Mutations in an antibody Fv designed against a Hyphomicrobiales lysozyme

The target is a lysozyme from Hyphomicrobiales.

Target sequence: MRKCLAAPDAVPDKPYVAFLSLSYNIGTGAFCGSTVARRANAGDFRGACNAIPMWNRAGGQVVPGLINRRADEQRLCLEGTR

Starting Fv: VH: QVQLQESGPGLVKPSETLSLTCTVSGGSISSGGSSWGWIRQPPGKGLEWIGSIYPNGLTYYNPSLKSRVTISVDTSKNQFSLKMNSMTAADTAVYYCARLEFLRSPERPNIPLPVIAYWGQGTLVTVSS VL: QSALTQPPSVSGAPGQRVAISCTGSSANIGDGRSFHWYQQLPRTAPKLLIYGNSNRPSGVPDRFSGSQSGTSASLVITGLQPEDEADYFCQSYDSDHEQRVFGTGTKVTVL

Modelled complex:
Amino acid sequence: MRKCLAAPDAVPDKPYVAFLSLSYNIGTGAFCGSTVARRANAGDFRGACNAIPMWNRAGGQVVPGLINRRADEQRLCLEGTR
Amino acid sequence: QVQLQESGPGLVKPSETLSLTCTVSGGSISSGGSSWGWIRQPPGKGLEWIGSIYPNGLTYYNPSLKSRVTISVDTSKNQFSLKMNSMTAADTAVYYCARLEFLRSPERPNIPLPVIAYWGQGTLVTVSS
Amino acid sequence: QSALTQPPSVSGAPGQRVAISCTGSSANIGDGRSFHWYQQLPRTAPKLLIYGNSNRPSGVPDRFSGSQSGTSASLVITGLQPEDEADYFCQSYDSDHEQRVFGTGTKVTVL
Repeated sequence: MRKCLAAPDAVPDKPYVAFLSLSYNIGTGAFCGSTVARRANAGDFRGACNAIPMWNRAGGQVVPGLINRRADEQRLCLEGTR
Repeated sequence: QVQLQESGPGLVKPSETLSLTCTVSGGSISSGGSSWGWIRQPPGKGLEWIGSIYPNGLTYYNPSLKSRVTISVDTSKNQFSLKMNSMTAADTAVYYCARLEFLRSPERPNIPLPVIAYWGQGTLVTVSS
Repeated sequence: QSALTQPPSVSGAPGQRVAISCTGSSANIGDGRSFHWYQQLPRTAPKLLIYGNSNRPSGVPDRFSGSQSGTSASLVITGLQPEDEADYFCQSYDSDHEQRVFGTGTKVTVL
């Protein structure tokens, strides 16, 4: 996950944990190419948090369990952007 | 302390590629927490973001320019560069290189803000036959 | 196509107060985002004047102040000086278009 971030030490703690949880679930390759990573690297951490819910599919299908996990990750992430 | 100097041709023919270099002095381009960017200003007009690069090679481009723009870094020369393809008269502008830094505000001290902290002098690029 | 709209010009006599507005064209600019301000003196590069809505870098006089409300920001110059005659640009970030967006610019004239 850190290799996908241009300035990993600039990422606030709660967004960092959320990004780590997401990266672990979707894989480092997918995280590096994600809108989440792009926005974080632009310094738009709130926008990065709001992109987390885009990752709700497995095998081309929306998975309800992923929706719930993404919402929890997003909530944690947004707490660190206030 | 940190200084930025643009260099490159002042005149470019239509359809050709602009190539500019920014030389960084008074600090290392590889310093953590900074990114390096390009901004342009048509004569008598406003500012337009072109894009930026981190020392590790990650790039972020203005979507309206992305198909024509490449930004690169050469850490051994303490330089970063802009290439812009297919130049037209609409691309005539002063081109600035810049250093972006993360700054923190008292209102939200946990949120670093990527701010354009230092600007080069600017170089006029004219696109003309 | 995101833009930050500023008045084209404002003017004031020495010692007076002028204010420059900066208004985002969409809700994804401004709210929850910080505004930055740059001063561009005639024939020079811009320089950072205000960051994070209201913070002055070292060397910027306290007669410059900034604020933010909703999707709008304001730069205020009190005790207007002849050397304050310049172009002023706000800047923020548009998440939907993933780009830094500058305001249209305001020329301050000292009468």

All structures and outcomes here are computed by a prediction model, not measured, and real binding may differ.

The first trial makes H:Asn110Tyr in CDR-H3, where the asparagine only grazes Pro12 in a target loop. (H: and L: mark the antibody's heavy and light chains, target residues carry no prefix, and each chain is numbered sequentially.) The mutation is predicted to weaken binding, so the starting design remains the template, meaning the best design so far. The model cannot place the tyrosine with confidence, which leaves the cause open.

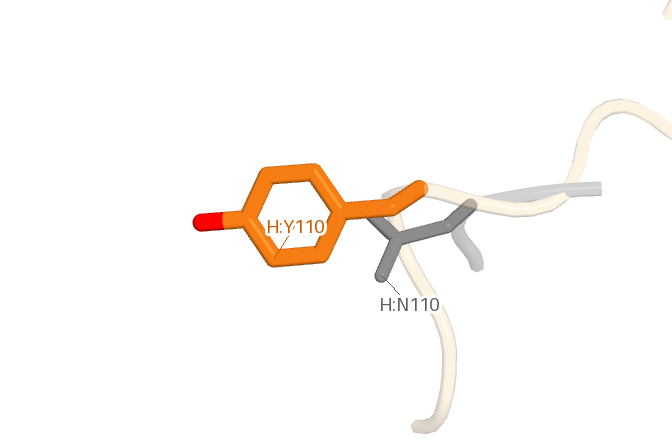
Close-up of H:Asn110Tyr, with the old side chain in gray and the new one in orange; target residues, blue in the close-ups, are too distant to be drawn here. Throughout, dashed lines are the polar contacts of just the one model drawn; some don't hold up in repeat predictions, and the text doesn't count them.

Trial 2 makes L:Tyr93His in CDR-L3, whose tyrosine rests against the target's Ala42 and Asp44, where a helix gives way to a loop. The variant is inferior by the score and is dropped. Its contacts are uncertain, but the smaller, more polar histidine ring may cover this turn less well.

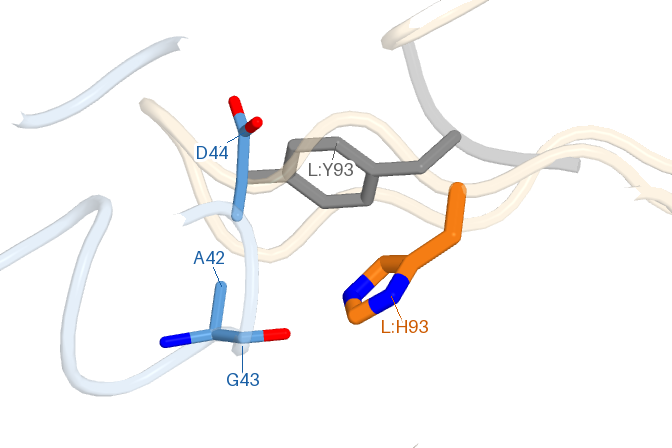
L:Tyr93His, with the variant laid onto the earlier design's pose, beside target Ala42, Gly43 and Asp44.

In trial 3, L:Arg33Tyr replaces a CDR-L1 arginine that lies close to another positive charge, the target's Arg46. Predicted binding is essentially unchanged, and the template keeps its arginine. The tyrosine lies against Asp44, while L:Tyr93 loses its contact with Ala42. Any relief of charge repulsion may be offset by that loss.

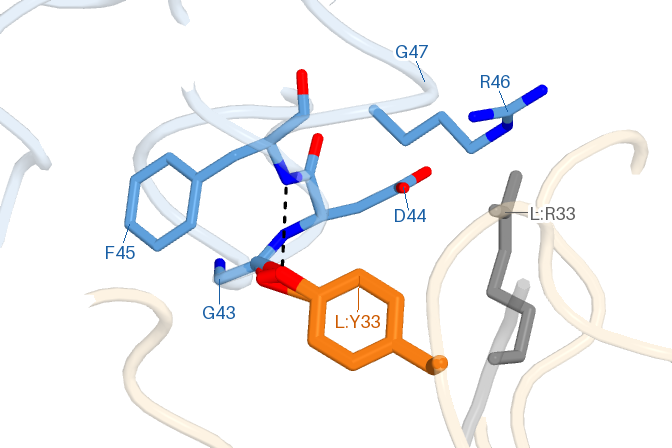
L:Arg33Tyr beside the target segment from Gly43 to Gly47, including Asp44 and Arg46.

Trial 4 combines H:Pro112Ala + L:Gly32Glu. The CDR-H3 proline sits against the target's Pro12 and Phe45, whereas the CDR-L1 glycine has no lasting contact with the target. The pair is predicted to destabilize the complex and is not kept. Neither new residue can be positioned reliably. Alanine would offer less nonpolar surface to Pro12 and Phe45, but the effects of the two mutations cannot be separated.

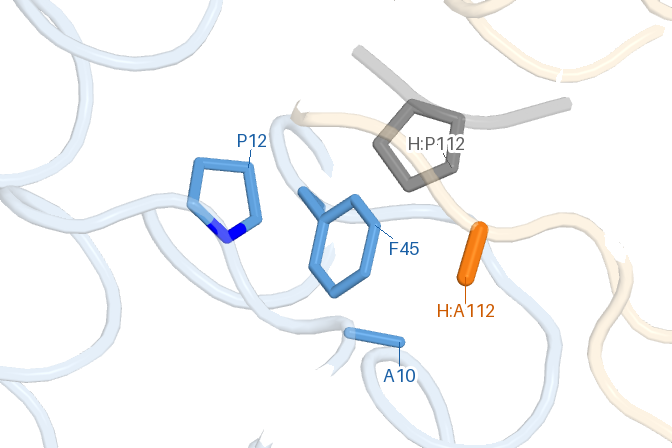
H:Pro112Ala with target Ala10, Pro12 and Phe45.

In trial 5, H:Arg108Gln removes the charge from a CDR-H3 residue that lies along Arg82, the last residue of the target sequence. The variant is about level with the template by the score, and the arginine stays. The glutamine's placement is uncertain, but the result suggests that a positive charge here has little net effect.

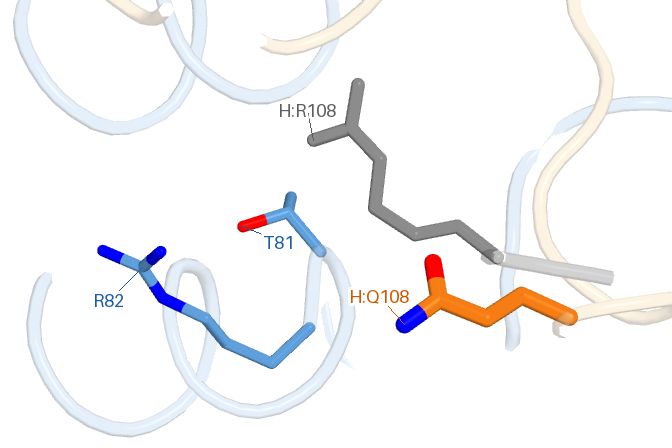
H:Arg108Gln with target Thr81 and Arg82.

Trial 6 makes L:Glu98Phe in CDR-L3. The glutamate forms salt bridges with Arg38 and Arg39 on a target helix and also leans on Arg39. This mutation is predicted to weaken binding and is discarded. No dependable arrangement emerges for the phenylalanine. Since a neutral ring cannot form salt bridges, the loss of charge pairing is the likely cost.

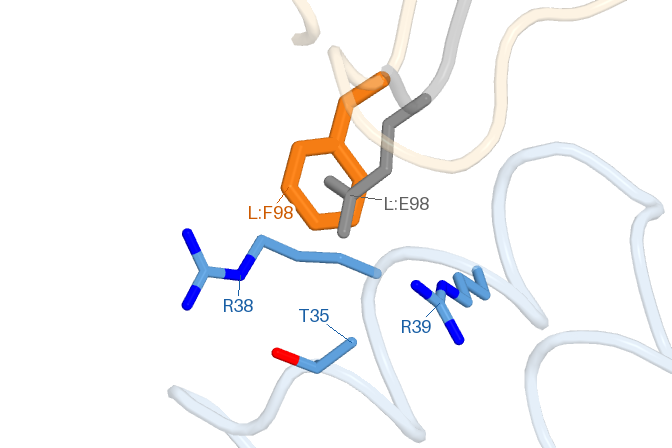
L:Glu98Phe with target Thr35, Arg38 and Arg39.

Trial 7 makes H:Leu58Phe in CDR-H2, where the leucine touches Ala6 in a target loop. The mutation is predicted to strengthen binding, and the variant becomes the template. Phenylalanine keeps the Ala6 contact and extends to Cys4 and Leu5. Nearby, H:Tyr54 now meets Ala7, and H:Asn56 forms a hydrogen bond to the backbone of Ala6. In this setting, the broader ring probably helps seat CDR-H2 along a largely nonpolar stretch.

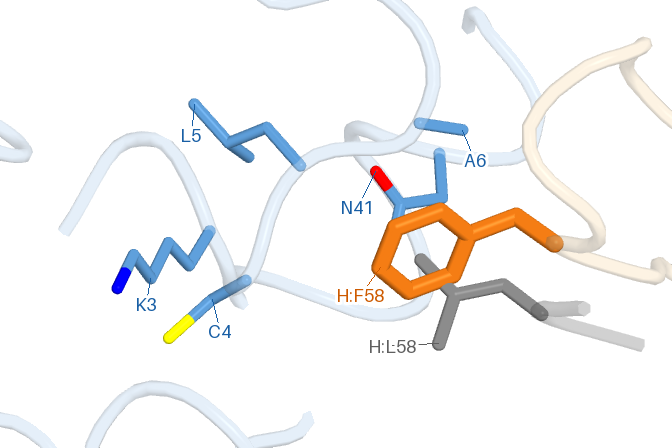
H:Leu58Phe with target Lys3, Cys4, Leu5, Ala6 and Asn41.

In trial 8, L:Ser95Asn changes a CDR-L3 serine that makes a backbone hydrogen bond to the target's Arg39 and another hydrogen bond to Asp44. The variant is far inferior by the score and is rejected. The model gives no trustworthy position for the asparagine. A short hydroxyl side chain suits a nearby carboxylate, and the longer amide may be unable to reproduce that geometry.

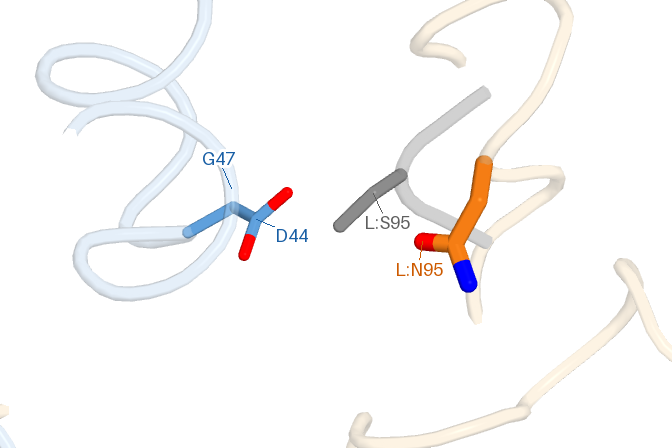
L:Ser95Asn with target Asp44 and Gly47.

Trial 9 makes H:Pro114Leu in CDR-H3, where the proline rests on Gly43 in a target loop. The mutation is predicted to stabilize the complex greatly, and it joins H:Phe58 in the template. The leucine itself only brushes Asn41, Ala42 and Gly43, but the CDR-H2 contacts shift. H:Tyr54 and H:Phe58 now press against Asn41, and H:Tyr60 gains a hydrogen bond to the backbone of Arg38. The contacts with Leu5 and Ala7 and the H:Asn56 hydrogen bond, all gained in trial 7, disappear. The leucine's light contacts hardly explain so large an effect. Removing proline's backbone constraint may instead let the antibody settle more closely against the helix bearing Arg38 and Asn41.

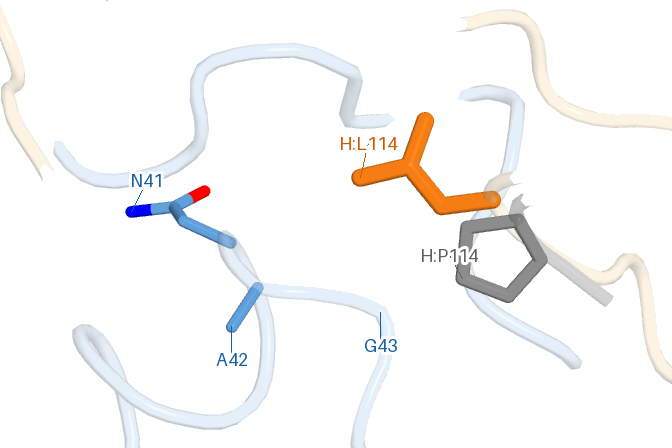
H:Pro114Leu with target Asn41, Ala42 and Gly43.

Trial 10 applies H:Asn110Tyr to this new template, in which the asparagine still only skims the target's Pro12. The variant is inferior by the score and is set aside. Tyrosine makes equally faint contact with Pro12, and H:Leu114 lies more firmly against Ala42. These contacts do not account for the decline.

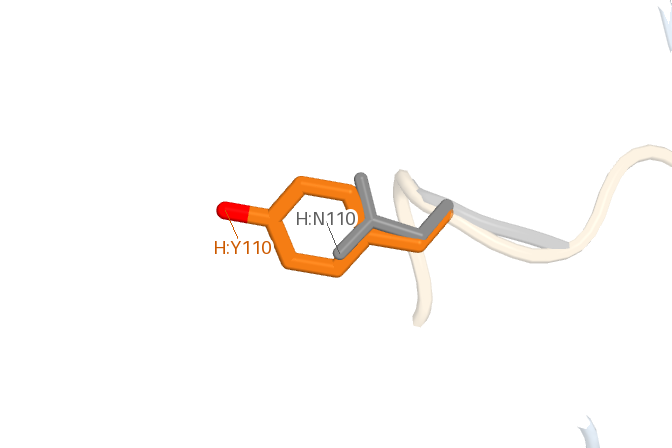
H:Asn110Tyr in trial 10, with no target residue near enough to be drawn.

In trial 11, L:Arg100Tyr replaces a CDR-L3 arginine that just reaches the target's Ala42. The mutation is predicted to weaken binding severely, so the arginine is retained. The tyrosine forms a hydrogen bond to the backbone of Ala42, and further contacts appear between H:Asn56 and the Ala6 backbone, H:Pro112 and Pro12, and L:Tyr93 and Ala42. However, H:Tyr54 no longer presses against Asn41, and H:Tyr60 loses both its packing and its hydrogen bond with Arg38. The hold of CDR-H2 on this helix appears to matter more than the added contacts, although the lost charge could also contribute.

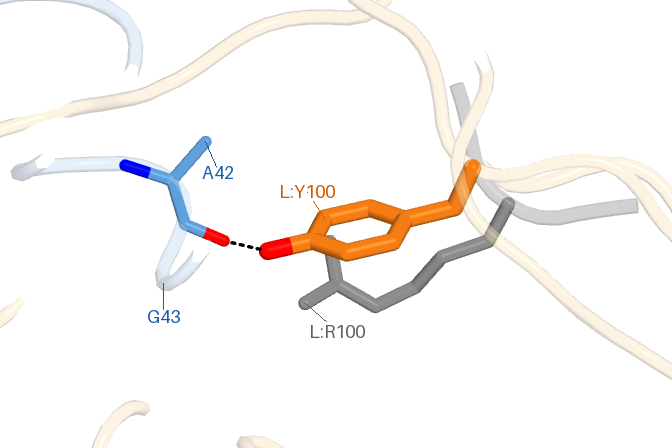
L:Arg100Tyr with target Ala42 and Gly43.

Trial 12 makes H:Pro112Lys at the CDR-H3 proline, which in this template nestles against the target's Ala10 and Phe45. The mutation is predicted to destabilize the complex and is not carried forward. Lysine keeps the Ala10 contact and forms a hydrogen bond to the backbone of Asp9, but gives up Phe45. CDR-H2 regains its earlier contacts with Leu5, Ala7 and the Ala6 backbone, while losing the same Arg38 and Asn41 contacts as in trial 11. A flexible, charged side chain probably suits the nonpolar Phe45 patch less well than a compact ring.

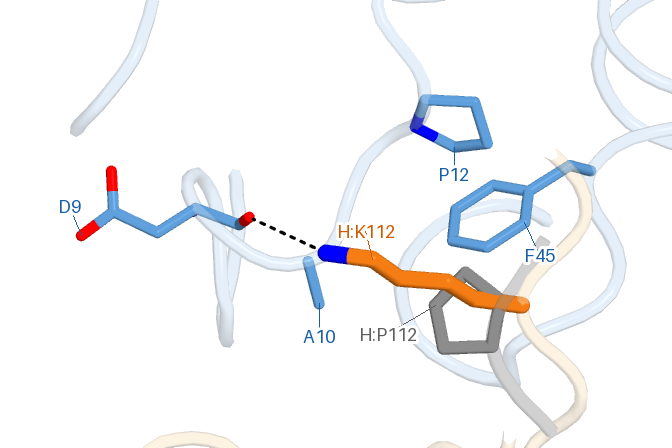
H:Pro112Lys with target Asp9, Ala10, Pro12 and Phe45.

Trial 13 combines H:Gly32Ser + H:Phe58Leu. The CDR-H1 glycine has no persistent target contact, and the CDR-H2 phenylalanine lies against Ala6 and Asn41. The variant is superior by the score and becomes the template. The serine also makes no consistent contact, and the restored leucine keeps Asn41 but not Ala6. The contacts do not explain the gain, and neither mutation can be credited alone. One possibility is that the advantage of phenylalanine fades once H:Leu114 is present and the ring no longer reaches Leu5.

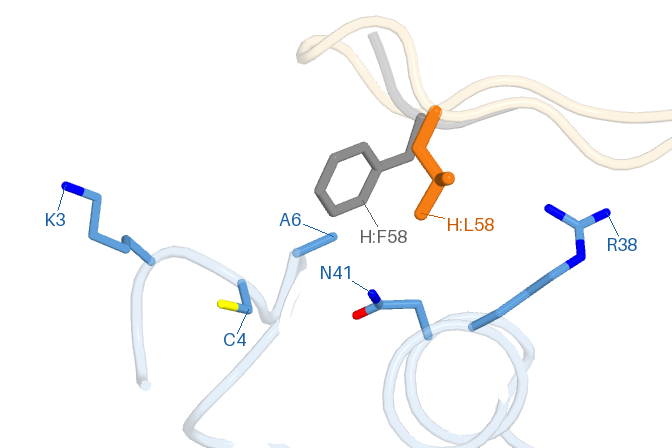
H:Phe58Leu with target Lys3, Cys4, Ala6, Arg38 and Asn41.

Trial 14 introduces H:Asn110Tyr into the updated template, where the asparagine again lies at the edge of the target's Pro12. The mutation is predicted to weaken binding, and the template stands. The tyrosine engages Pro12 no more closely. H:Ile111 gains contact with Gly80 and H:Pro112 with Pro12, but H:Arg104 loses a hydrogen bond to the backbone of Asp9. Because tyrosine is unfavorable in three different templates, an effect on the shape of CDR-H3 is more plausible than the loss of any one bond.

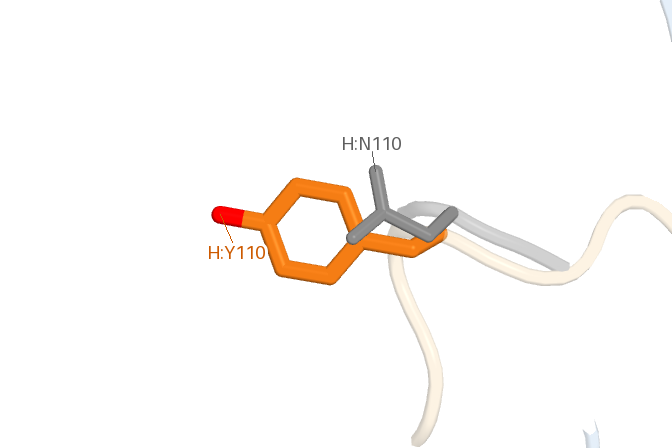
H:Asn110Tyr in trial 14, with no target residue within drawing distance.

Trial 15 makes L:Ser34Asn at a CDR-L1 serine with no regular target contact. The predicted stability of the complex is about the same, and the serine stays. Asparagine does not engage the target either, which probably explains why this exchange of polar residues is tolerated.

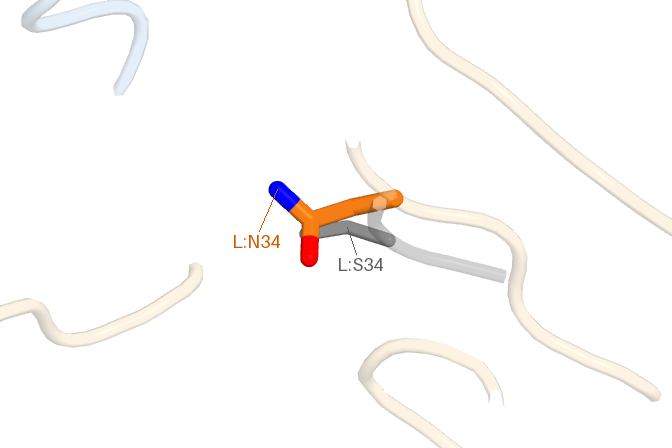
L:Ser34Asn, with no target residue close enough to appear.

The best design overall is the template from trial 13: VH: QVQLQESGPGLVKPSETLSLTCTVSGGSISSSGSSWGWIRQPPGKGLEWIGSIYPNGLTYYNPSLKSRVTISVDTSKNQFSLKMNSMTAADTAVYYCARLEFLRSPERPNIPLLVIAYWGQGTLVTVSS VL: QSALTQPPSVSGAPGQRVAISCTGSSANIGDGRSFHWYQQLPRTAPKLLIYGNSNRPSGVPDRFSGSQSGTSASLVITGLQPEDEADYFCQSYDSDHEQRVFGTGTKVTVL

It differs from the start by H:Gly32Ser + H:Pro114Leu, since position H:58 has returned to leucine. It is far superior to the starting design by the score, and its interface is predicted with confidence.

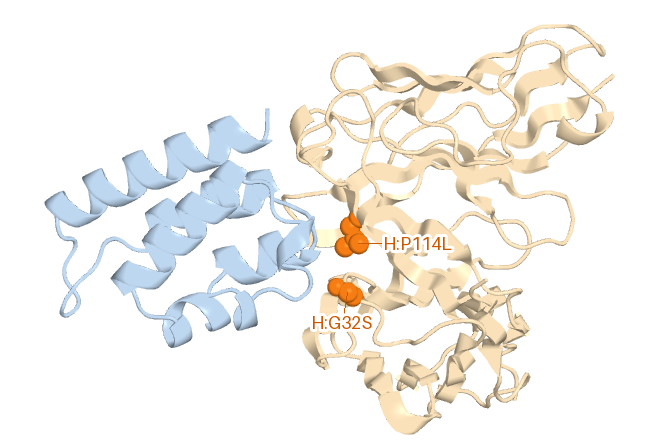
The whole final complex, with the target in pale blue, the binder in pale orange and the side chains that differ from the start as orange spheres.

The predictions favor a binder that holds the target's helix and following turn from Arg38 to Phe45. In CDR-H2, this calls for aromatic side chains that can both pack and form hydrogen bonds. H:Tyr54 lies against Ala6 and Asn41 and bonds to the Asn41 backbone, while H:Tyr60 covers Arg38, Asn41 and Ala42 and bonds to the backbones of Arg38 and Ala42. A hydrophobic residue at H:58 also meets Asn41, and the H:Thr59 backbone bonds to Arg38. In CDR-L3, the favored residues are an acid at L:98 to pair with Arg38, and a small hydroxyl at L:95 and a tyrosine at L:93, both facing Asp44.

CDR-H3 supplies mostly nonpolar contacts, with H:Phe102 and H:Pro112 on Ala10 and Phe45, and H:Ile111 on Thr81 and Arg82, while H:Arg104 bonds to the Asp9 backbone. Leucine is strongly favored over proline at H:114. The roles of positions never mutated here rest on the modelled contacts alone.

The predictions most disfavor asparagine at L:95 and tyrosine at L:100, and also go against phenylalanine at L:98, histidine at L:93, lysine at H:112 and tyrosine at H:110. New contacts elsewhere do not appear to compensate for loosening CDR-H2 from Arg38 and Asn41.